Point mutations in an antibody Fv against a Calidithermus terrae protein

The target was the sporulation related domain protein from Calidithermus terrae.

Target sequence: MARGFAGAQVYRGARPAAQPAQPAPQAQPSAAPRYVQVGAFKTQASADALLEKLRSEGLPVVLVKDGSLLKVRVGPLGEGREEVVARLKALGLPTLAVP

Starting Fv, numbered sequentially along each chain: VH: DVQLKQSGPGLVQPSQSLSITCTVSGFSLTDDDVHWVRQSPGKGLEWLGVIKDDGSTDYNAAFISRLTISKDNSKSQVFFKMNSLQANDTGIYYCGREVQVTLSIYWGQGTSVTVSS VL: DIQMTQTTSSLSASLGDRVTISCRASQDIGDALNWYQQKPDGTVKLLIYYASRLQSGVPSRFSGSGSGTDYSLTISNLEQEDIATYFCQQSVTDALTFGGGTKLEIK

A model of the two together, with the target as the first chain:
């Protein structure tokens, strides 16, 4: 409840923050990212050429409208993620792994 | 390696024009947008305008009457020209490359501009 | 326009402290949020992009979190070189907007 205030909870100076150093169990392997974002566009028109290019490659395209952004993602991906990423990079596309 | 290198500093007299050239390397101006931002003591960081990958521009309404942004893709240069400078235009002017997929921005080193009264 | 608010304009902390700087957007910005470090000489360095992604070459003691309208930058284990002003910035629209900045001093 009171941990990490919104705002600038900084130093509450006198508060020792030394958590017990008992090593936590290794975090569970996080699920591999299931999508690769290849574009974030401020208008639909600016995304159209990328969308056509991805569909012509036979890649599974997902559009995510997030506020005023249109995010272009490839996925969901499983075992073949590395091959898909390599293909996207060969097409000259930057890639951003997302869950 | 991405770099944005800005032309040198300026002492500008009131009512004169400011010109800054941003020379880029490590990316193509046909792939990413370039923004212009300034920092002034009174207003902090303030967006001035953008020239997009396709050459279209958009400007902050407060500056549109006196600001022109243009580029030469083959020279990897973006040009900033602002007319009619006044004392409150004193500040540091930056160009910045926005990466389309991540929306991250890489900044030039800044151009310090002083408008003496 | 999308307003970006950093509620703390300055703070003072000790070496080794953990600090968290908050940034609030006036509307959902879809993780299109960057954090910058501005050194006293005016140079601006990208620290965090897309709300939580660490820029290459930035020490892992920097991290970003949040979503929607509420975002935070955390600096753990403060070092002397972290004396700087920190800005958040949204890239949802071409008309970029910035938080007012948070000046960090080491006491």
């Amino acid at each position: 409840m009171a941990r990490g205030f919104a705002g600038a909870q900084v130093y509450r100076g006198a508060r020792p923050a030394a958590q017990p150093a008992q090593p936590a169990p290794q975090a569970q392997p996080s699920a591999a990212p299931r999508y690769v974002q290849v574009g974030a566009f401020k208008t639909q028109a600016s995304a159209d050429a990328l969308l056509e290019k991805l569909r012509s490659e036979g890649l599974p395209v997902v559009l995510v409208k997030d506020g005023s952004l249109l995010k272009v993602r490839v996925g969901p991906l499983g075992e073949g993620r590395e091959e898909v990423v390599a293909r996207l990079k060969a097409l000259g596309l930057p890639t951003l792994a997302v869950p | 390696d991405v770099q944005l290198k800005q032309s040198g500093p300026g002492l500008v007299q009131p009512s004169q024009s400011l010109s800054i050239t941003c020379t880029v390397s490590g990316f193509s101006l046909t792939d990413d947008d370039v923004h212009w931002v300034r920092q002034s003591p009174g207003k902090g960081l303030e967006w001035l305008g953008v020239i997009k990958d396709d050459g279209s521009t958009d400007y902050n309404a407060a500056f549109i009457s006196r600001l022109t942004i243009s580029k030469d893709n083959s020279k990897s240069q973006v040009f900033f020209k602002m007319n009619s400078l006044q004392a409150n235009d004193t500040g540091i002017y930056y160009c910045g490359r926005e990466v389309q997929v991540t929306l991250s921005i890489y900044w030039g080193q800044g151009t310090s501009v002083t408008v003496s009264s | 326009d999308i307003q970006m608010t950093q509620t703390t304009s300055s703070l003072s902390a000790s070496l080794g402290d953990r600090v968290t700087i908050s940034c609030r957007a006036s509307q959902d910005i879809g993780d299109a949020l960057n954090w910058y470090q501005q050194k006293p000489d005016g140079t601006v360095k990208l620290l965090i992009y897309y709300a939580s992604r660490l820029q290459s070459g930035v020490p892992s003691r920097f991290s970003g979190s949040g979503s929607g309208t509420d975002y935070s930058l955390t600096i753990s284990n403060l070092e002397q070189e972290d004396i700087a002003t920190y800005f958040c910035q949204q890239s949802v629209t071409d008309a970029l907007t910035f938080g007012g900045g948070t000046k960090l001093e080491i006491k």

All structures and binding changes were computational predictions, not measurements.

1. Threonine in place of heavy-chain Ser56, in CDR-H2, was predicted to be harmless. Neither residue made a lasting contact with the target, so the extra methyl group probably had nothing to act on. The starting Fv remained the parent sequence.

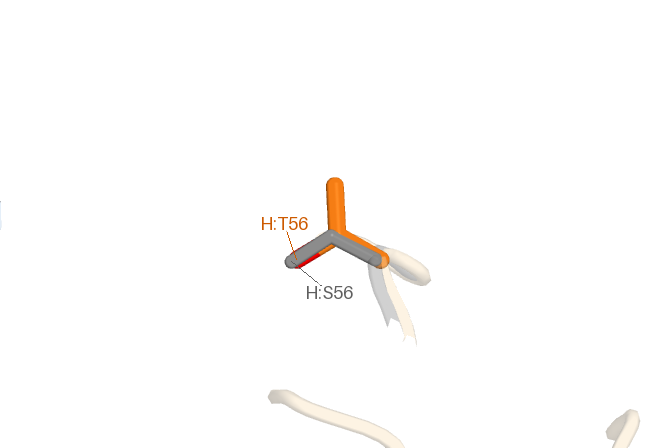
Threonine (orange) in place of heavy-chain Ser56 (gray), with the old binder laid onto the new pose and no target residue (otherwise blue) near enough to draw. Each close-up shows one of several predicted models, with close polar atoms joined by dashes; the text follows the consensus of the predictions, so the two can differ.

2. Phenylalanine in place of heavy-chain Leu103, in CDR-H3, gave a poorer predicted binder. Leucine had rested against target Ala40 and Leu69, whereas the mutant could not be placed reliably. The site may suit a branched aliphatic side chain better than a broad, rigid ring. Leucine stayed.

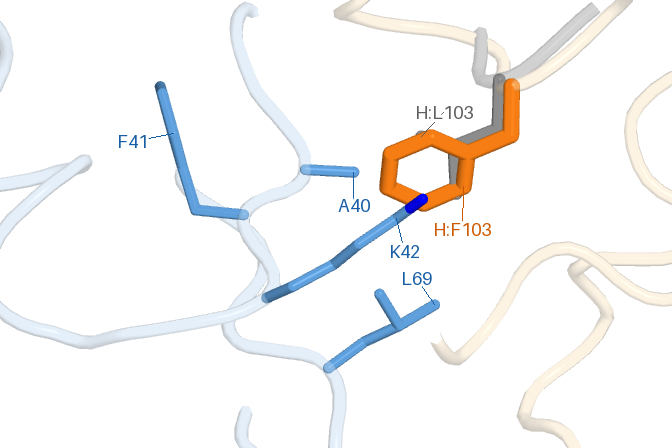
Phenylalanine in place of heavy-chain Leu103, overlaid on the parent pose with target Ala40, Phe41, Lys42 and Leu69.

3. Phenylalanine in place of heavy-chain Val101, in CDR-H3, was expected to hurt. Valine had fitted against target Val38, Gly39 and Pro94, and the new design's pose was uncertain. So near the target backbone, there may have been too little room for a ring. The mutation was dropped.

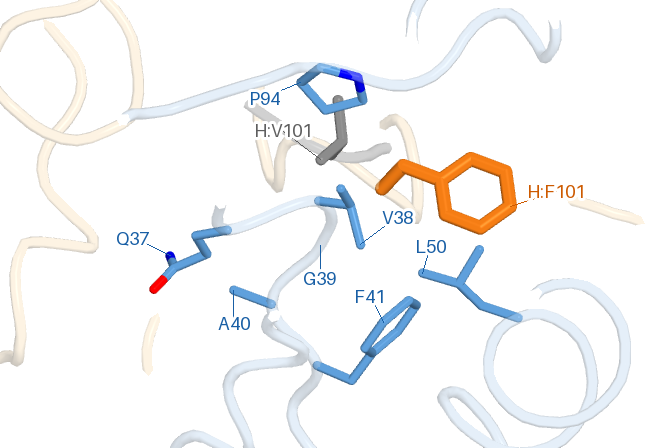
Phenylalanine in place of heavy-chain Val101, with target Gln37 through Phe41, Leu50 and Pro94.

4. With arginine in place of light-chain Ser91, in CDR-L3, predicted binding was reduced. The serine backbone had hydrogen-bonded to target Lys42, and no dependable pose emerged with arginine. A long, positive side chain plausibly crowded or repelled that lysine, so serine was retained.

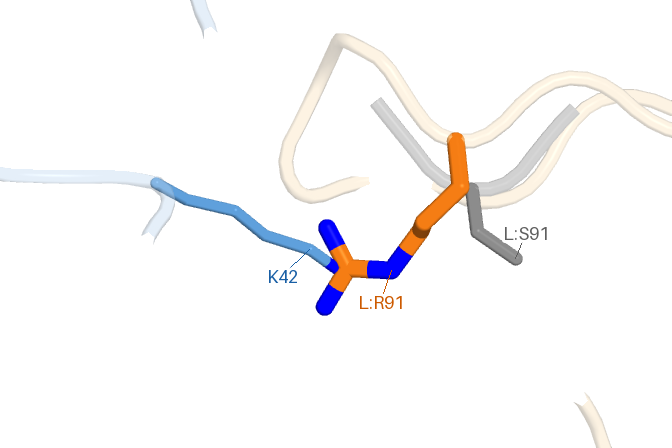
Arginine in place of light-chain Ser91, overlaid on the parent pose with target Lys42.

5. Aspartate in place of heavy-chain Glu98, in CDR-H3, was computed to be unfavorable. Glutamate had formed a salt bridge with target Lys42, while the mutant's contacts could not be established. Aspartate kept the charge but was one methylene shorter, suggesting that reach mattered too. The parent sequence stood.

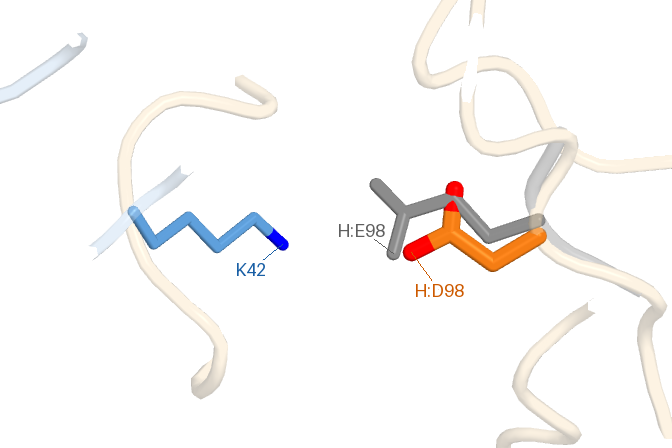
Aspartate in place of heavy-chain Glu98, overlaid on the parent pose with target Lys42.

6. Isoleucine in place of light-chain Ala32, in CDR-L1, left predicted binding essentially unchanged. Alanine had only grazed target Leu69, whereas isoleucine lay against target Leu69 and Lys71. Heavy-chain Gln100 gained a hydrogen bond to the target Ala40 backbone, and heavy-chain Leu103 met target Lys42. However, light-chain Ser22 lost its hydrogen bond to target Gly7, and light-chain Arg18 approached the like-charged target Arg15. Gains and costs may have cancelled, and the mutation was not kept.

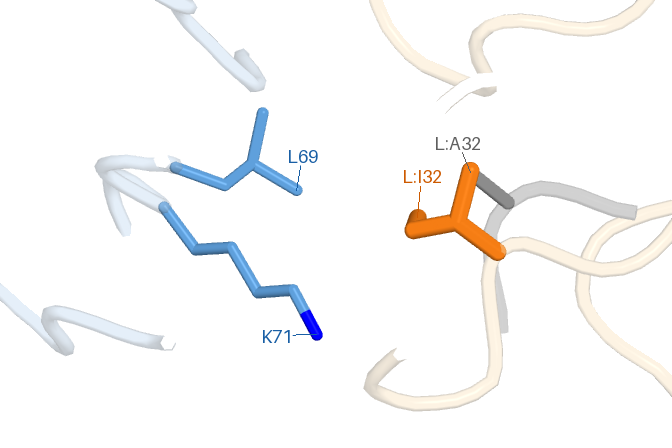
Isoleucine in place of light-chain Ala32, with target Leu69 and Lys71.

7. Valine in place of light-chain Ala32 gave a better predicted binder. Alanine's faint contact with target Leu69 became faint contacts with target Leu69 and Lys71. The backbone of heavy-chain Val101 gained a hydrogen bond to target Gln37, and light-chain Thr7 and Thr8 settled against target Phe5 and Gly7, respectively, although light-chain Ser22 lost its bond to that glycine. Valine's intermediate size may have seated the Fv better, but the local contacts did not explain its advantage over isoleucine. This design became the parent sequence.

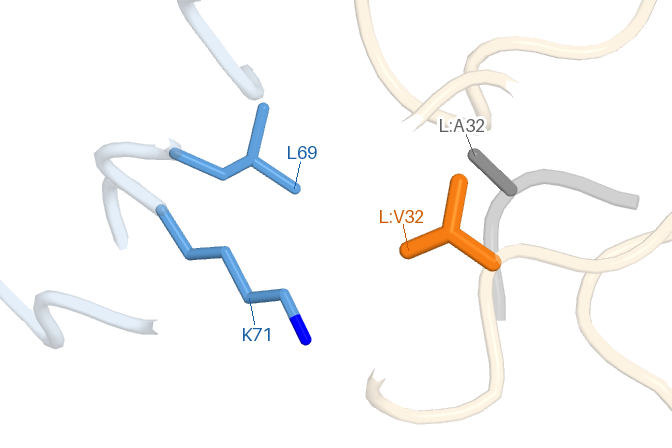
Valine in place of light-chain Ala32, with target Leu69 and Lys71.

8. Tyrosine in place of heavy-chain Glu98 was predicted to be very harmful. The modelled complex was too uncertain to interpret, but a neutral ring could not reproduce glutamate's salt bridge with target Lys42. Together with the aspartate result, this suggested a need for both negative charge and sufficient length. Glutamate stayed.

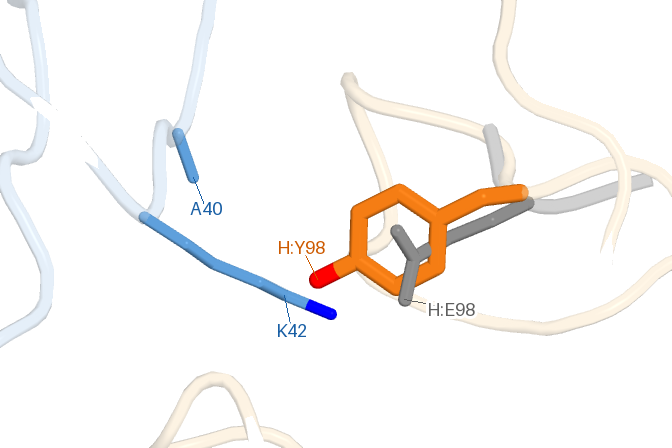
Tyrosine in place of heavy-chain Glu98, overlaid on the parent pose with target Ala40 and Lys42.

9. Proline in place of light-chain Gly30, in CDR-L1, was expected to help. Glycine had offered only a backbone hydrogen bond to target Lys71. Proline preserved it and laid its ring against target Asp66 and Leu69. The added surface, and perhaps a stiffer loop, could account for the gain. The mutation joined light-chain Val32 in the parent sequence.

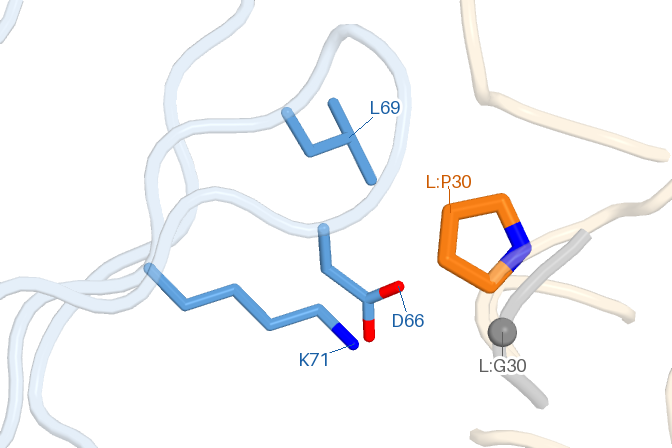
Proline in place of light-chain Gly30, with target Asp66, Leu69 and Lys71.

10. With valine in place of light-chain Pro30, predicted binding was reduced. Valine kept the backbone bond to target Lys71 and the contact with target Asp66, but no longer met target Leu69. Light-chain Tyr50 also lost its hydrogen bond to target Gln37. A nonpolar residue of similar size apparently could not stand in for the ring, and proline was retained.

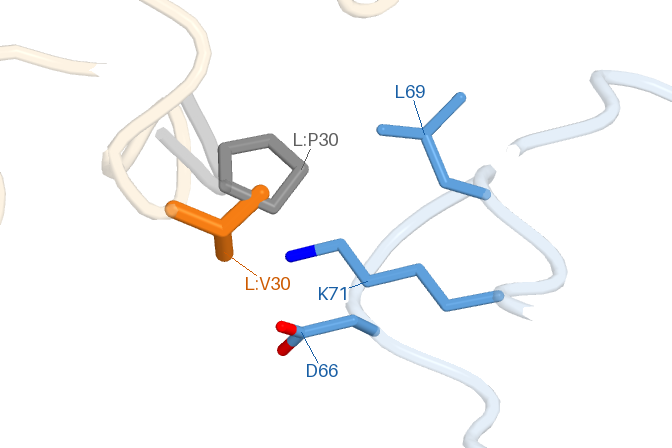
Valine in place of light-chain Pro30, with target Asp66, Leu69 and Lys71.

11. Arginine in place of light-chain Tyr49, in the framework beside CDR-L2, was computed to be strongly favorable. Both residues merely brushed target Leu96, and the only new contact was between neighboring light-chain Tyr50 and target Gln37. The effect may have been indirect, as the contacts did not explain its size. This design became the parent sequence.

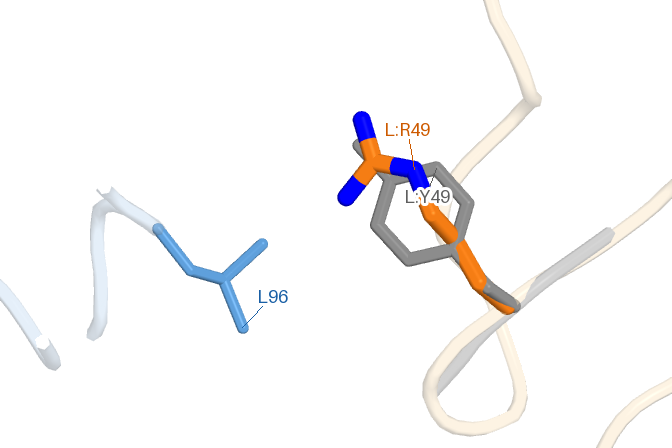
Arginine in place of light-chain Tyr49, with target Leu96.

12. Arginine in place of light-chain Tyr50, in CDR-L2, gave a far poorer predicted binder. Tyrosine had hydrogen-bonded to target Gln37 and Lys71 while lying against target Gln37 and Leu96. The mutant had no trustworthy pose. It probably suffered from losing the hydroxyl-bearing ring and from adding positive charge near the lysine. The mutation was discarded.

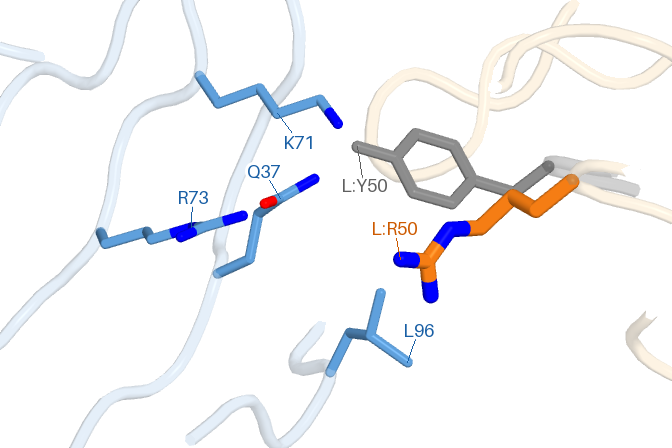
Arginine in place of light-chain Tyr50, with target Gln37, Lys71, Arg73 and Leu96.

13. Aspartate in place of heavy-chain Gln100, in CDR-H3, was expected to hurt badly. Glutamine had bonded to the target Ala40 backbone through both its own backbone and its side chain, and had leaned on target Phe41. The new design's placement was unresolved. Shorter, charged and lacking an amide donor, aspartate was presumably unable to replace those side-chain contacts. Glutamine was kept.

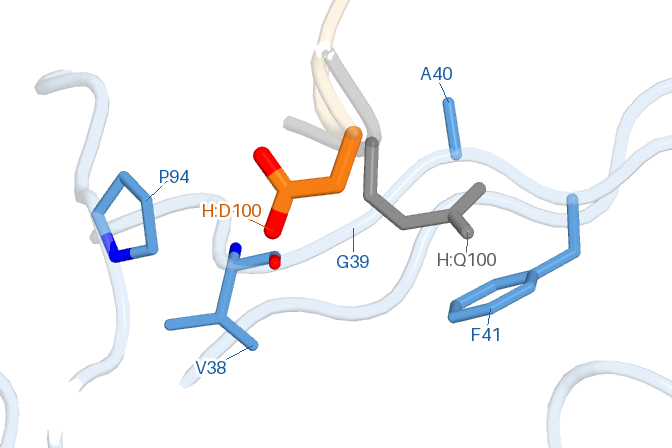
Aspartate in place of heavy-chain Gln100, overlaid on the parent pose with target Val38 through Phe41 and Pro94.

14. Lysine in place of light-chain Arg53, in CDR-L2, was predicted to be harmful. Lysine preserved the charge and the contact with target Leu96 but lost the hydrogen bond to the target Ala97 backbone. That bond likely depended on the reach and geometry of the guanidinium group. Arginine stayed.

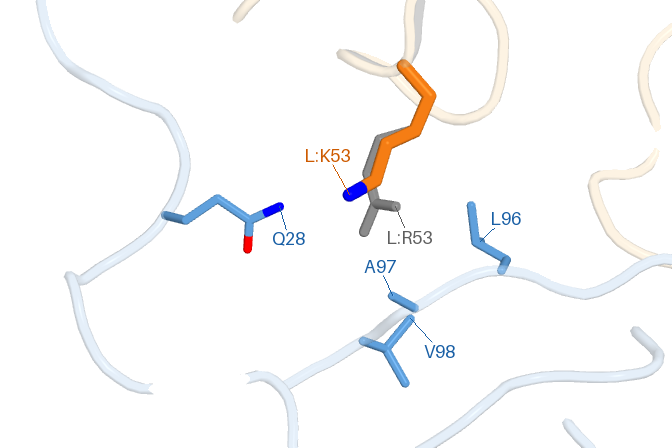
Lysine in place of light-chain Arg53, with target Gln28, Leu96, Ala97 and Val98.

15. With alanine in place of heavy-chain Leu103, predicted binding was greatly reduced. Leucine had nestled among target Ala40, Lys42 and Leu69, and the mutant could not be positioned with confidence. A methyl group probably left that space unfilled. Since phenylalanine had also fared poorly, the site seemed selective for size and shape. The parent sequence stood.

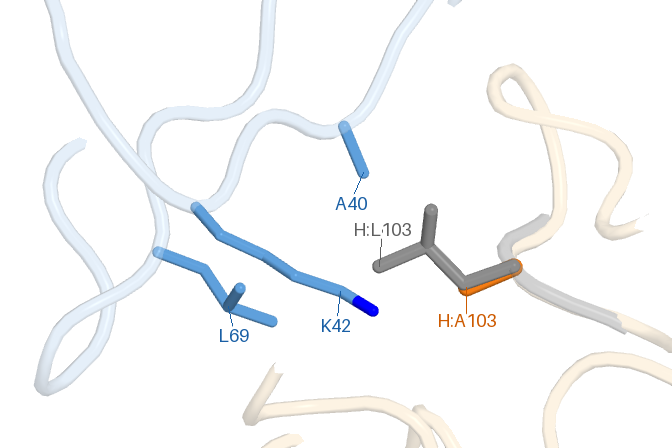
Alanine in place of heavy-chain Leu103, overlaid on the parent pose with target Ala40, Lys42 and Leu69.

16. Arginine in place of light-chain Pro30 was computed to be strongly unfavorable. Arginine kept the backbone bond to target Lys71 and added a salt bridge with target Asp66, while light-chain Ser91 gained a backbone bond to target Lys42. As with valine, however, the contact with target Leu69 disappeared. Light-chain Tyr50 lost both its hydrogen bond and its packing with target Gln37, and light-chain Asp17 lost a bond to the target Gly13 backbone. These losses apparently outweighed the new charge pair, and proline remained.

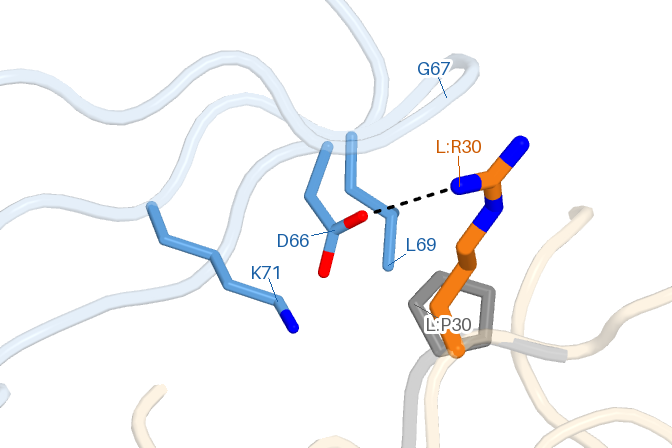
Arginine in place of light-chain Pro30, with target Asp66, Gly67, Leu69 and Lys71.

Design 11 was the best overall, a far better predicted binder than the starting Fv, with a confidently modelled interface. It carried three light-chain mutations: proline in place of Gly30, valine in place of Ala32 and arginine in place of Tyr49.

Final Fv: VH: DVQLKQSGPGLVQPSQSLSITCTVSGFSLTDDDVHWVRQSPGKGLEWLGVIKDDGSTDYNAAFISRLTISKDNSKSQVFFKMNSLQANDTGIYYCGREVQVTLSIYWGQGTSVTVSS VL: DIQMTQTTSSLSASLGDRVTISCRASQDIPDVLNWYQQKPDGTVKLLIRYASRLQSGVPSRFSGSGSGTDYSLTISNLEQEDIATYFCQQSVTDALTFGGGTKLEIK

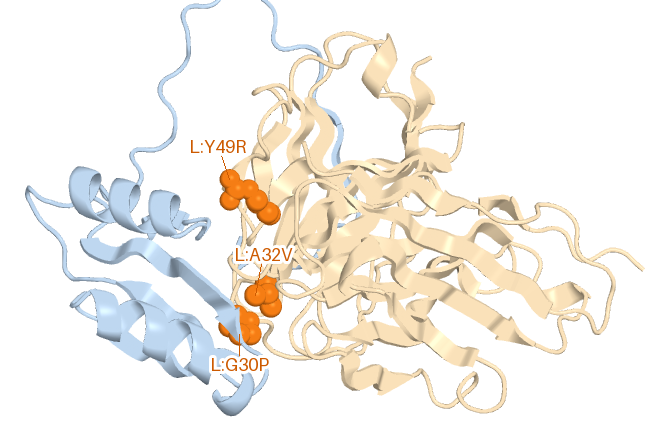
The whole final complex, with the target pale blue, the binder pale orange and the mutated side chains as orange spheres.

Around target Lys42, the predictions favored a long acidic side chain at heavy-chain position 98, with light-chain Asp94 supplying another salt bridge. Along target residues 37 to 42, they favored the amide of heavy-chain Gln100 and the branched aliphatic side chains of heavy-chain Val101 and Leu103. In the light chain, they favored Pro30 and Val32 against target Leu69, Tyr50 between target Gln37, Lys71 and Leu96, Arg53 reaching the target Ala97 backbone, and Arg49 for reasons that remained unclear. Light-chain framework residues Gly16, Arg18, Thr20 and Ser22 also paired backbone to backbone with the target stretch from Gly7 to Ala14, although no mutation tested them.

The predictions disfavored phenylalanine at heavy-chain positions 101 and 103, shorter side chains at heavy-chain 98, 100 and 103, and tyrosine at heavy-chain 98. In the light chain, they disfavored lysine at 53, arginine at 50 or 91, and trading Pro30 for valine or arginine, even when the trade added a salt bridge.